# A minibinder against Cu-Zn superoxide dismutase

The surface this binder covers is made almost entirely of loops, with one short helical stretch. It mixes exposed nonpolar side chains and glycines with polar and charged groups. It belongs to our target, a Cu-Zn superoxide dismutase from Alphaproteobacteria.

Target sequence: MRYLTILPLAMAGMLGACATSGAGGGAEPPAPAATTASVALAGPDGASLGSATLTQLDGGVRVAVEGQGLPPGAHGLHLHMVGLCEGPGFVSAGTHWNPTHMVHGKDAQGGPHWGDLPNLIVGTDGAGRVEATIPGARLTGGDNPLIDADGAALVVHASPDDYRTDPTGNSGGRIACGVVVPN

Starting binder, 69 residues: QKRFRVGDMELTIEDLRSEKVKQALIEIFIKDPIEAFKKASMPEDASEEEQSFFNEVVEQAAYEARRRQ

Here is the predicted structure of the unmutated complex.
Amino acid sequence: MRYLTILPLAMAGMLGACATSGAGGGAEPPAPAATTASVALAGPDGASLGSATLTQLDGGVRVAVEGQGLPPGAHGLHLHMVGLCEGPGFVSAGTHWNPTHMVHGKDAQGGPHWGDLPNLIVGTDGAGRVEATIPGARLTGGDNPLIDADGAALVVHASPDDYRTDPTGNSGGRIACGVVVPN
Amino acid sequence: QKRFRVGDMELTIEDLRSEKVKQALIEIFIKDPIEAFKKASMPEDASEEEQSFFNEVVEQAAYEARRRQ
Repeated sequence: MRYLTILPLAMAGMLGACATSGAGGGAEPPAPAATTASVALAGPDGASLGSATLTQLDGGVRVAVEGQGLPPGAHGLHLHMVGLCEGPGFVSAGTHWNPTHMVHGKDAQGGPHWGDLPNLIVGTDGAGRVEATIPGARLTGGDNPLIDADGAALVVHASPDDYRTDPTGNSGGRIACGVVVPN
Repeated sequence: QKRFRVGDMELTIEDLRSEKVKQALIEIFIKDPIEAFKKASMPEDASEEEQSFFNEVVEQAAYEARRRQ
């Protein structure tokens, strides 16, 4: 009987606002701002090398990346402007996503590209993770959405991004790629 | 012979050392960078060094094309 007395408080907060809780109604306002996207990272041979989740926040886009089966060390990590991962070498993904026409790198004057993420640090077990937020960015909509008609891709590079050398940070070749897929 | 593609151009690794080819790549990226990348590819047997070199040449051409605009 004690567990039944907890339910009344939760119901008063949510069900009393029936104007905002409509399920599947006709001309409703757009859904709240949060939208997500997913990435499946693969190598040139199709091996799974990790994943990422992109989350729309009020003030930007959060990118959370998990690598696996990668060489130990630091790897450049970037969003690229075309949603194609044609192997080998993933040249079809294009250059770094740069809608604001910036210079490469957070340590460069006039940088970074919006697509310039922190290096993915991979341990001796072949795994690594990193999370960053791109201030002012949107997954969809607005002036410069990440996912436009050309799409976007996430690319892991062979070498570290030096955070300062235009146009790529000397990150080397492209060892993993995944298309950004809205959820 | 290994063939690398950018837009409508088909190139060998030796072609990528040519300044004439690099200028032609710049013109392709001036015209339509998105279509050029959508039609870009490497052969399946490209070595890591060949892949890195091709990407470097293509990215430098795309960068230079953007700078000229």

Every structure and every effect on binding described here is a computer prediction, not a measurement.

At the start, the binder meets the target with helix 3, helix 4 and the loop between them. On helix 3, I34 lies against target M81 and D150, F37 covers target G94 and T95, and K38 rests on target L84 while forming a salt bridge with D150. In the loop, M42 spreads over target P88, G89 and V91, and A40 also meets V91, as does F54 from helix 4. Further along that helix, N55 leans on target R174, and E59 pairs with the same arginine while touching target T95 and T168. Binder Q60 and Y63 sit against target P167, and hydrogen bonds join Y63 to target D166 and binder R66 to target H101.

Each design makes one swap in the binder, starting from the best design so far, which we call the baseline.

1. R66Q, near the end of helix 4, leaves the binder about as likely to bind, by the model. The arginine's hydrogen bond to target H101 disappears, and the shorter glutamine only grazes target T95 and N98. Binder Y63 also changes partners, leaving target D166 for T95 and H113. Either the lost hydrogen bonds are worth little or the new packing makes up for them. The starting design remains the baseline.

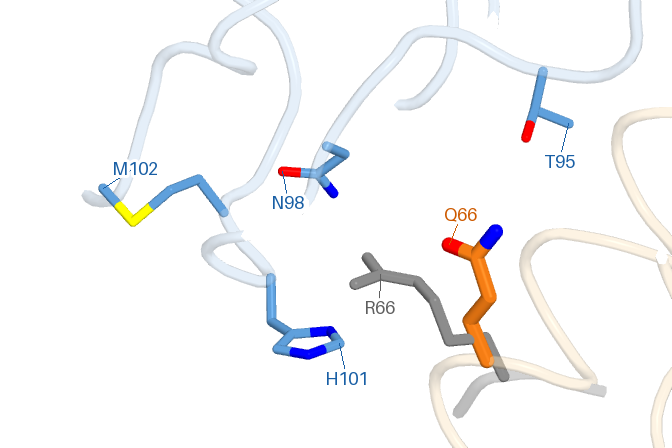
R66Q beside target T95, N98, H101 and M102, with the old side chain in gray, the new one in orange and target residues in blue. The close-ups each come from a single predicted structure, whose polar contacts are dashed; a bond that most other predictions lack is treated as absent in the text.

2. The loop swap E44D makes no appreciable difference to the predicted chance of binding. Glutamate and aspartate both just brush target P88. Shortening the side chain by one carbon while keeping its charge probably changes little at so marginal a contact, and E44 stays.

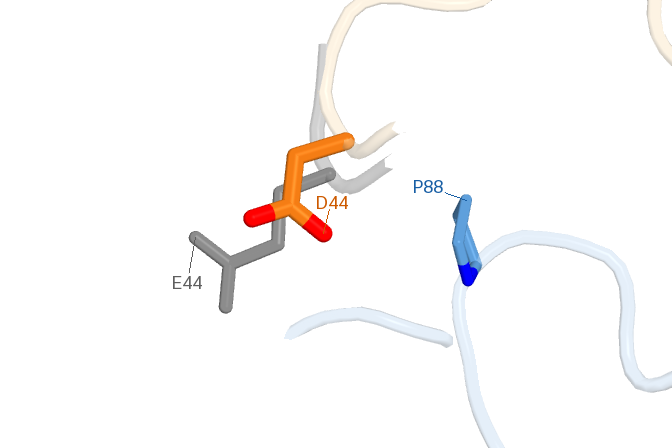
E44D shown with target P88.

3. With M42L, in the same loop, the model finds the design far less likely to bind. Methionine lies across target P88, G89 and V91, whereas the leucine variant cannot be placed on the target with confidence. Both residues are hydrophobic, so shape is the likelier issue: a flexible, unbranched chain may follow this surface in a way that a shorter, forked one cannot. We keep M42.

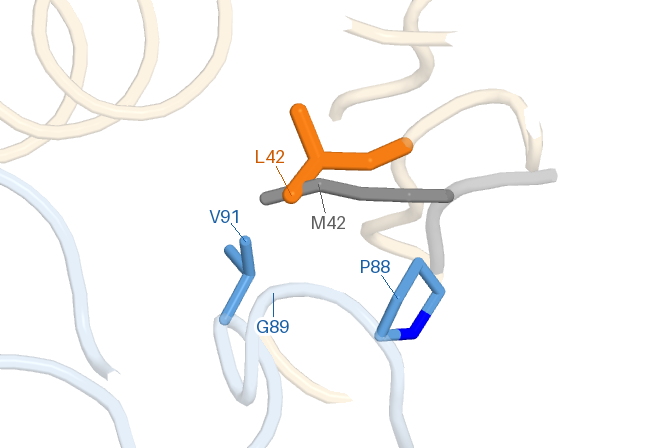
M42L with target P88, G89 and V91.

4. A40Y puts an aromatic ring into the loop, and binding becomes much less likely in the model. The alanine methyl sits directly against target V91. No reliable arrangement of the complex emerges with tyrosine, so there are no new contacts to inspect. A reasonable inference is that the loop runs too close to the target here to accommodate a ring, and the baseline keeps its alanine.

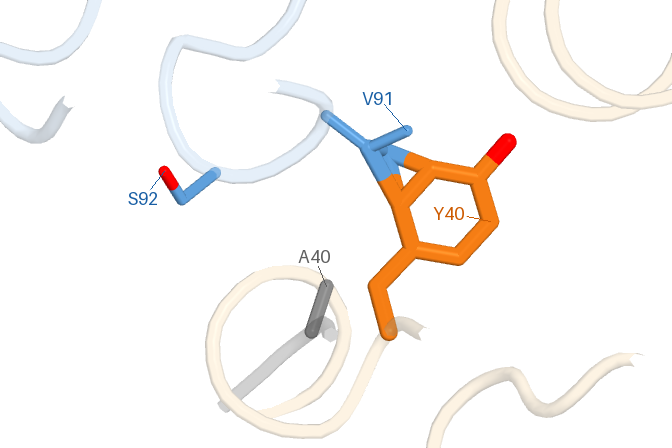
A40Y next to target V91 and S92.

5. Q51D, on helix 4, gives a design that is far less likely to bind, by the model. Glutamine skims target P88 and G89, while aspartate skims G89, G173 and R174. Binder N55 even gains a hydrogen bond to target R174. These contacts do not explain the drop, but they show that an extra hydrogen bond is no guarantee of a better prediction. The swap is set aside.

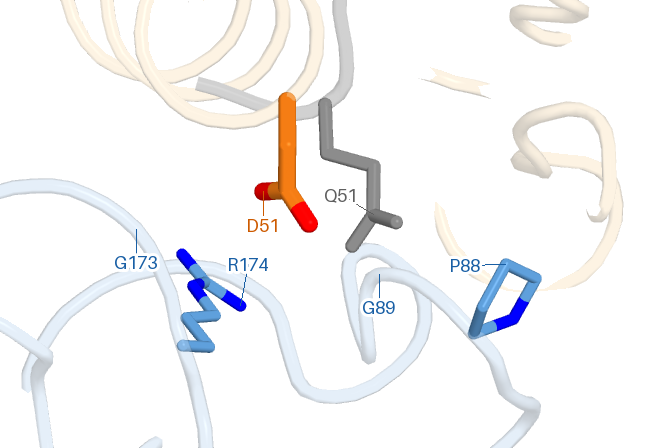
Q51D among target P88, G89, G173 and R174.

6. Back in the loop, P43L sharply lowers the modelled likelihood of binding. Proline makes only glancing contact with target P88, and the leucine variant has no dependable position on the target. Since proline restricts the backbone, its role may be to shape the loop that presents binder A40 and M42. P43 is retained.

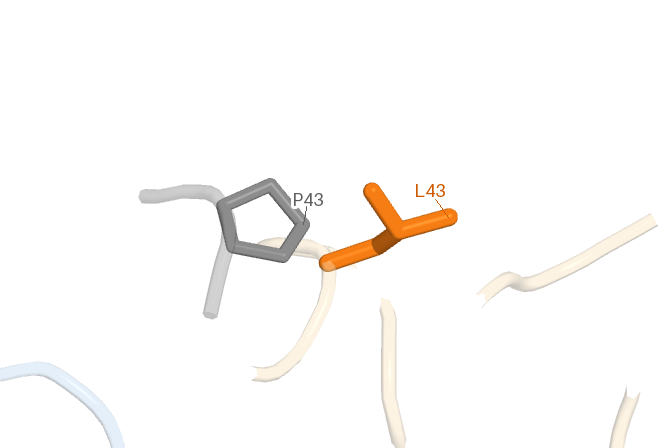
A close view of the P43L swap in the binder.

7. The model rates V58F, in helix 4, much less likely to bind. Valine scarcely reaches target V91, and the larger phenylalanine does no more, although binder F37 picks up packing against target M81. The contacts offer no clear cause. The ring may disturb the packing of the binder's own helices, but that is conjecture, and the baseline is unchanged.

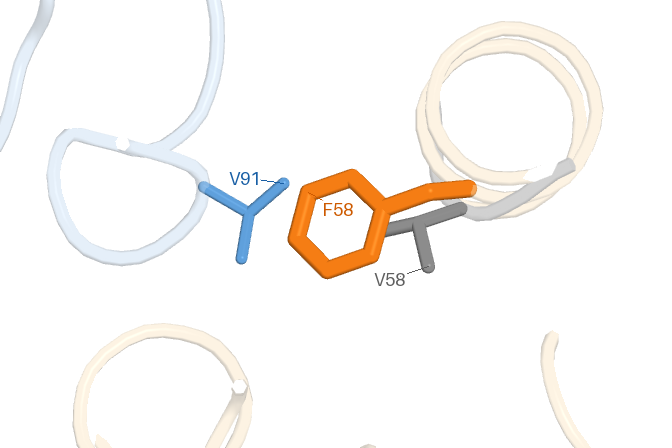
V58F shown with target V91.

8. On helix 3, F37M makes predicted binding far less likely. Phenylalanine covers target G94 and T95, and with methionine the model cannot settle on a trustworthy complex. Glycine leaves its backbone open to a broad, flat partner, so an aromatic ring plausibly suits this patch better than a thin, flexible chain. F37 stays.

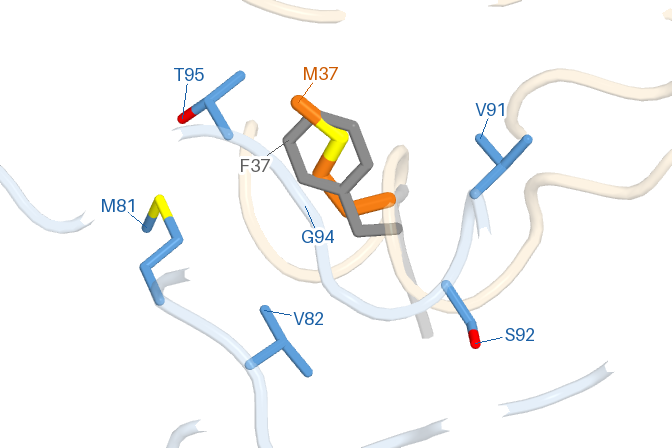
F37M with target M81, V82, V91, S92, G94 and T95.

9. N55W, in helix 4, leaves the design far less likely to bind in the model. Asparagine rests against target R174, while the tryptophan variant yields no convincing placement. Tryptophan can stack well on arginine in general, but its rigid double ring may simply be too large for this space. The swap is dropped.

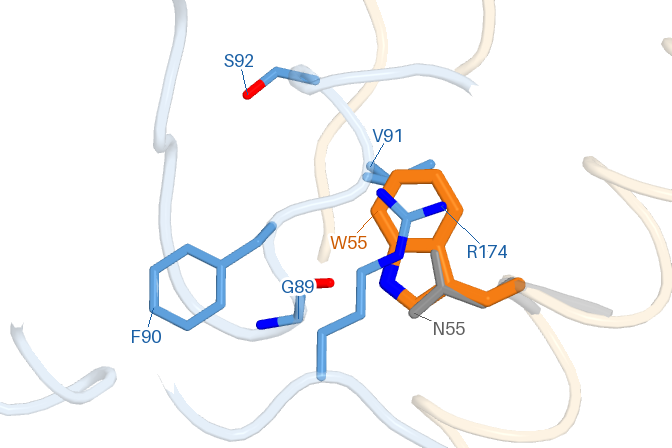
N55W, laid onto the baseline's pose, with target G89, F90, V91, S92 and R174.

10. N55L, at the same position, is more likely to bind, by the model. Leucine keeps the contact with target R174 and adds packing against V91 and G173. It is close to asparagine in size but nonpolar, so it probably extends the hydrophobic cluster around target V91 without the bulk of tryptophan. This design becomes the baseline, and L55 is carried forward.

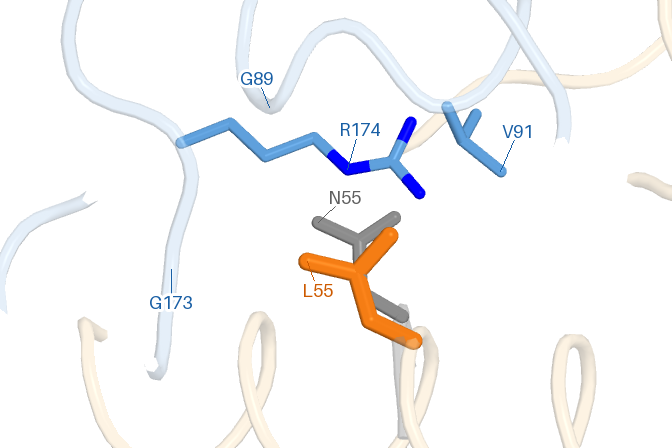
N55L with target G89, V91, G173 and R174.

11. Adding Y63E, further along helix 4, raises the predicted likelihood of binding. In the baseline, tyrosine lies against target D166, whereas glutamate only brushes target N98 and M102. Elsewhere, binder E56 gains a hydrogen bond to target T168. The glutamate's own contacts hardly account for the gain, so removing the ring may let the helix seat a little differently. The new baseline carries both N55L and Y63E.

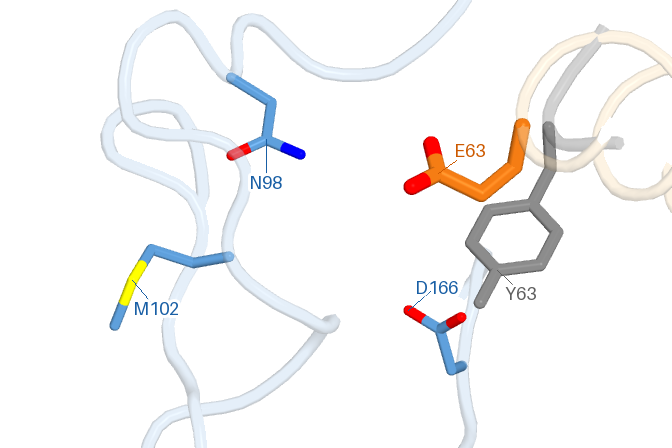
Y63E near target N98, M102 and D166.

12. The design with S41Y in the loop is much less likely to bind, according to the model. Serine lightly touches target V91, and tyrosine instead grazes P88. Binder L55 also loses its packing against target V91. The bulky ring may unsettle the cluster around that valine while offering little in return, so we keep S41.

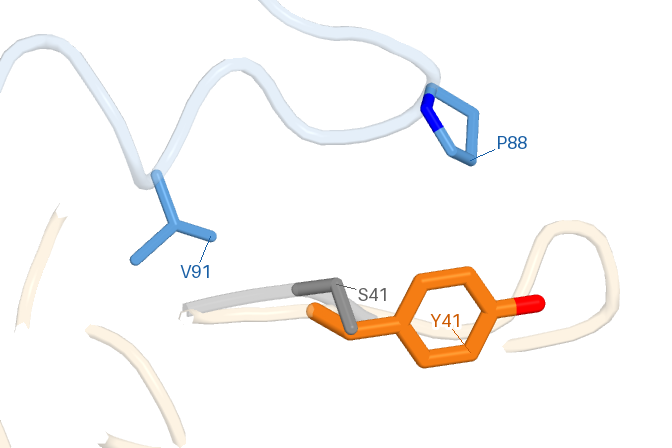
S41Y beside target P88 and V91.

13. A62R, on helix 4, brings a steep fall in the computed chance of binding. Arginine presses against target T95, which alanine hardly reaches, and binder M42 gains contact with target P88. However, binder E63 now lies near the like-charged target D166, and binder E56 loses its hydrogen bond to target T168. One reading is that the long, charged side chain fits poorly and disturbs the seating of the helix, though no single contact can be blamed. A62 stays.

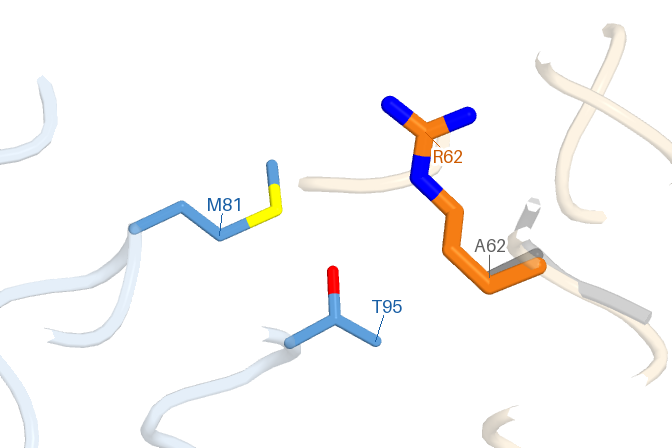
A62R with target M81 and T95.

14. After E56W, also on helix 4, the model finds binding about as likely as before. Glutamate packs against target T168 and hydrogen bonds to it, while tryptophan finds no consistent partner, and the binder shifts. Binder I34 gains target M81, and K38 forms a salt bridge with target D150. Meanwhile binder F37, E59 and Q60 lose target S92, T95 and P167, respectively, and E63 approaches target D166. Gains and losses may cancel. The lost hydrogen bond and the close pair of acids also occur with A62R, so they probably do not explain that design's fall by themselves. The baseline keeps E56.

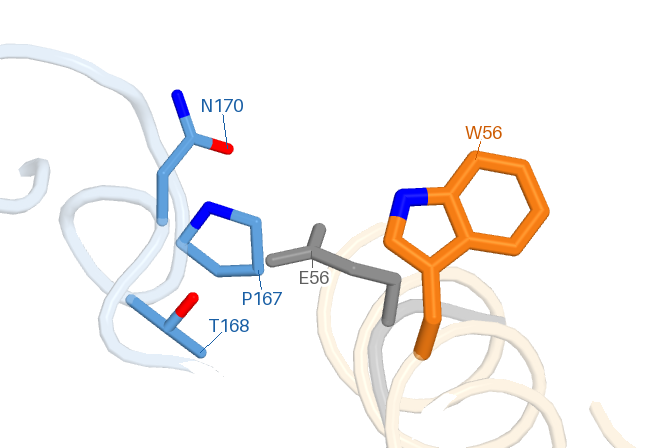
E56W with target P167, T168 and N170.

15. S41T leaves the modelled likelihood of binding essentially level. Threonine, like serine, makes only faint contact with target V91, and nothing changes elsewhere. Taken with S41Y, this suggests that the loop position has room for an extra methyl group but not for a large ring. The swap is not carried forward.

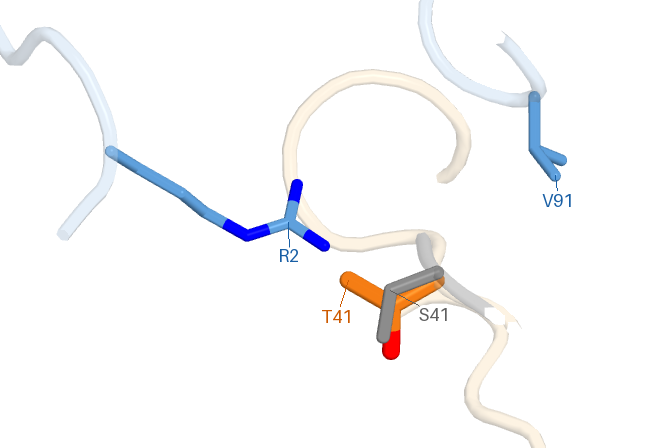
S41T shown with target R2 and V91.

16. E48Q, early in helix 4, is neither clearly more nor less likely to bind, by the model. Glutamate has no lasting contact with the target, and glutamine just reaches target A158. The charge appears to matter little at this outlying position, and the baseline stands.

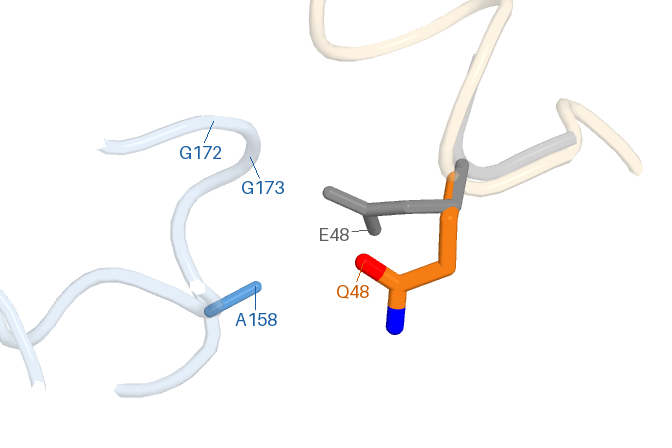
E48Q near target A158, G172 and G173.

The best design overall is design 11, which carries N55L and Y63E. By the model it is far more likely to bind than the starting binder, and its interface is predicted with confidence.

Final sequence: QKRFRVGDMELTIEDLRSEKVKQALIEIFIKDPIEAFKKASMPEDASEEEQSFFLEVVEQAAEEARRRQ

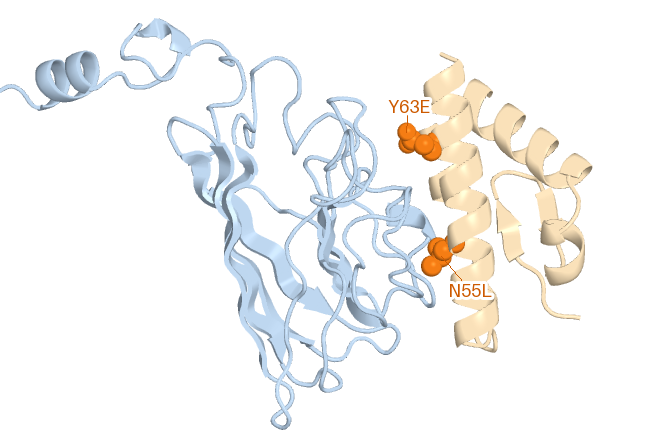
The whole final complex, with the target in pale blue, the binder in pale orange and the side chains changed by N55L and Y63E as orange spheres.

The predictions favor a closely fitted nonpolar cluster around target V91, supplied by binder A40, M42, F54 and L55. Among the residues tried, that means small alanine at 40, flexible methionine at 42 and medium-sized leucine at 55, which also reaches target G173 and R174. Beside the cluster, they favor an aromatic ring at binder position 37, over target S92, G94 and T95, and proline at 43, probably for the shape of the loop.

Polar contacts border this patch. Binder E59 pairs with target R174 in both the starting and final designs, although neither it nor F54 is tested by a swap. The hydrogen bonds from binder E56 and R66 can each be traded away with little predicted cost, and glutamate is preferred to tyrosine at 63. Conservative swaps at binder positions 41, 44 and 48 make little difference.

The swaps to avoid, by the model, are large rings at binder positions 40, 41, 55 and 58, arginine at 62 and aspartate at 51. Even exchanging one hydrophobic residue for another is costly at 37 and 42, so on this surface the predictions favor side chains matched in size and shape as well as in chemistry.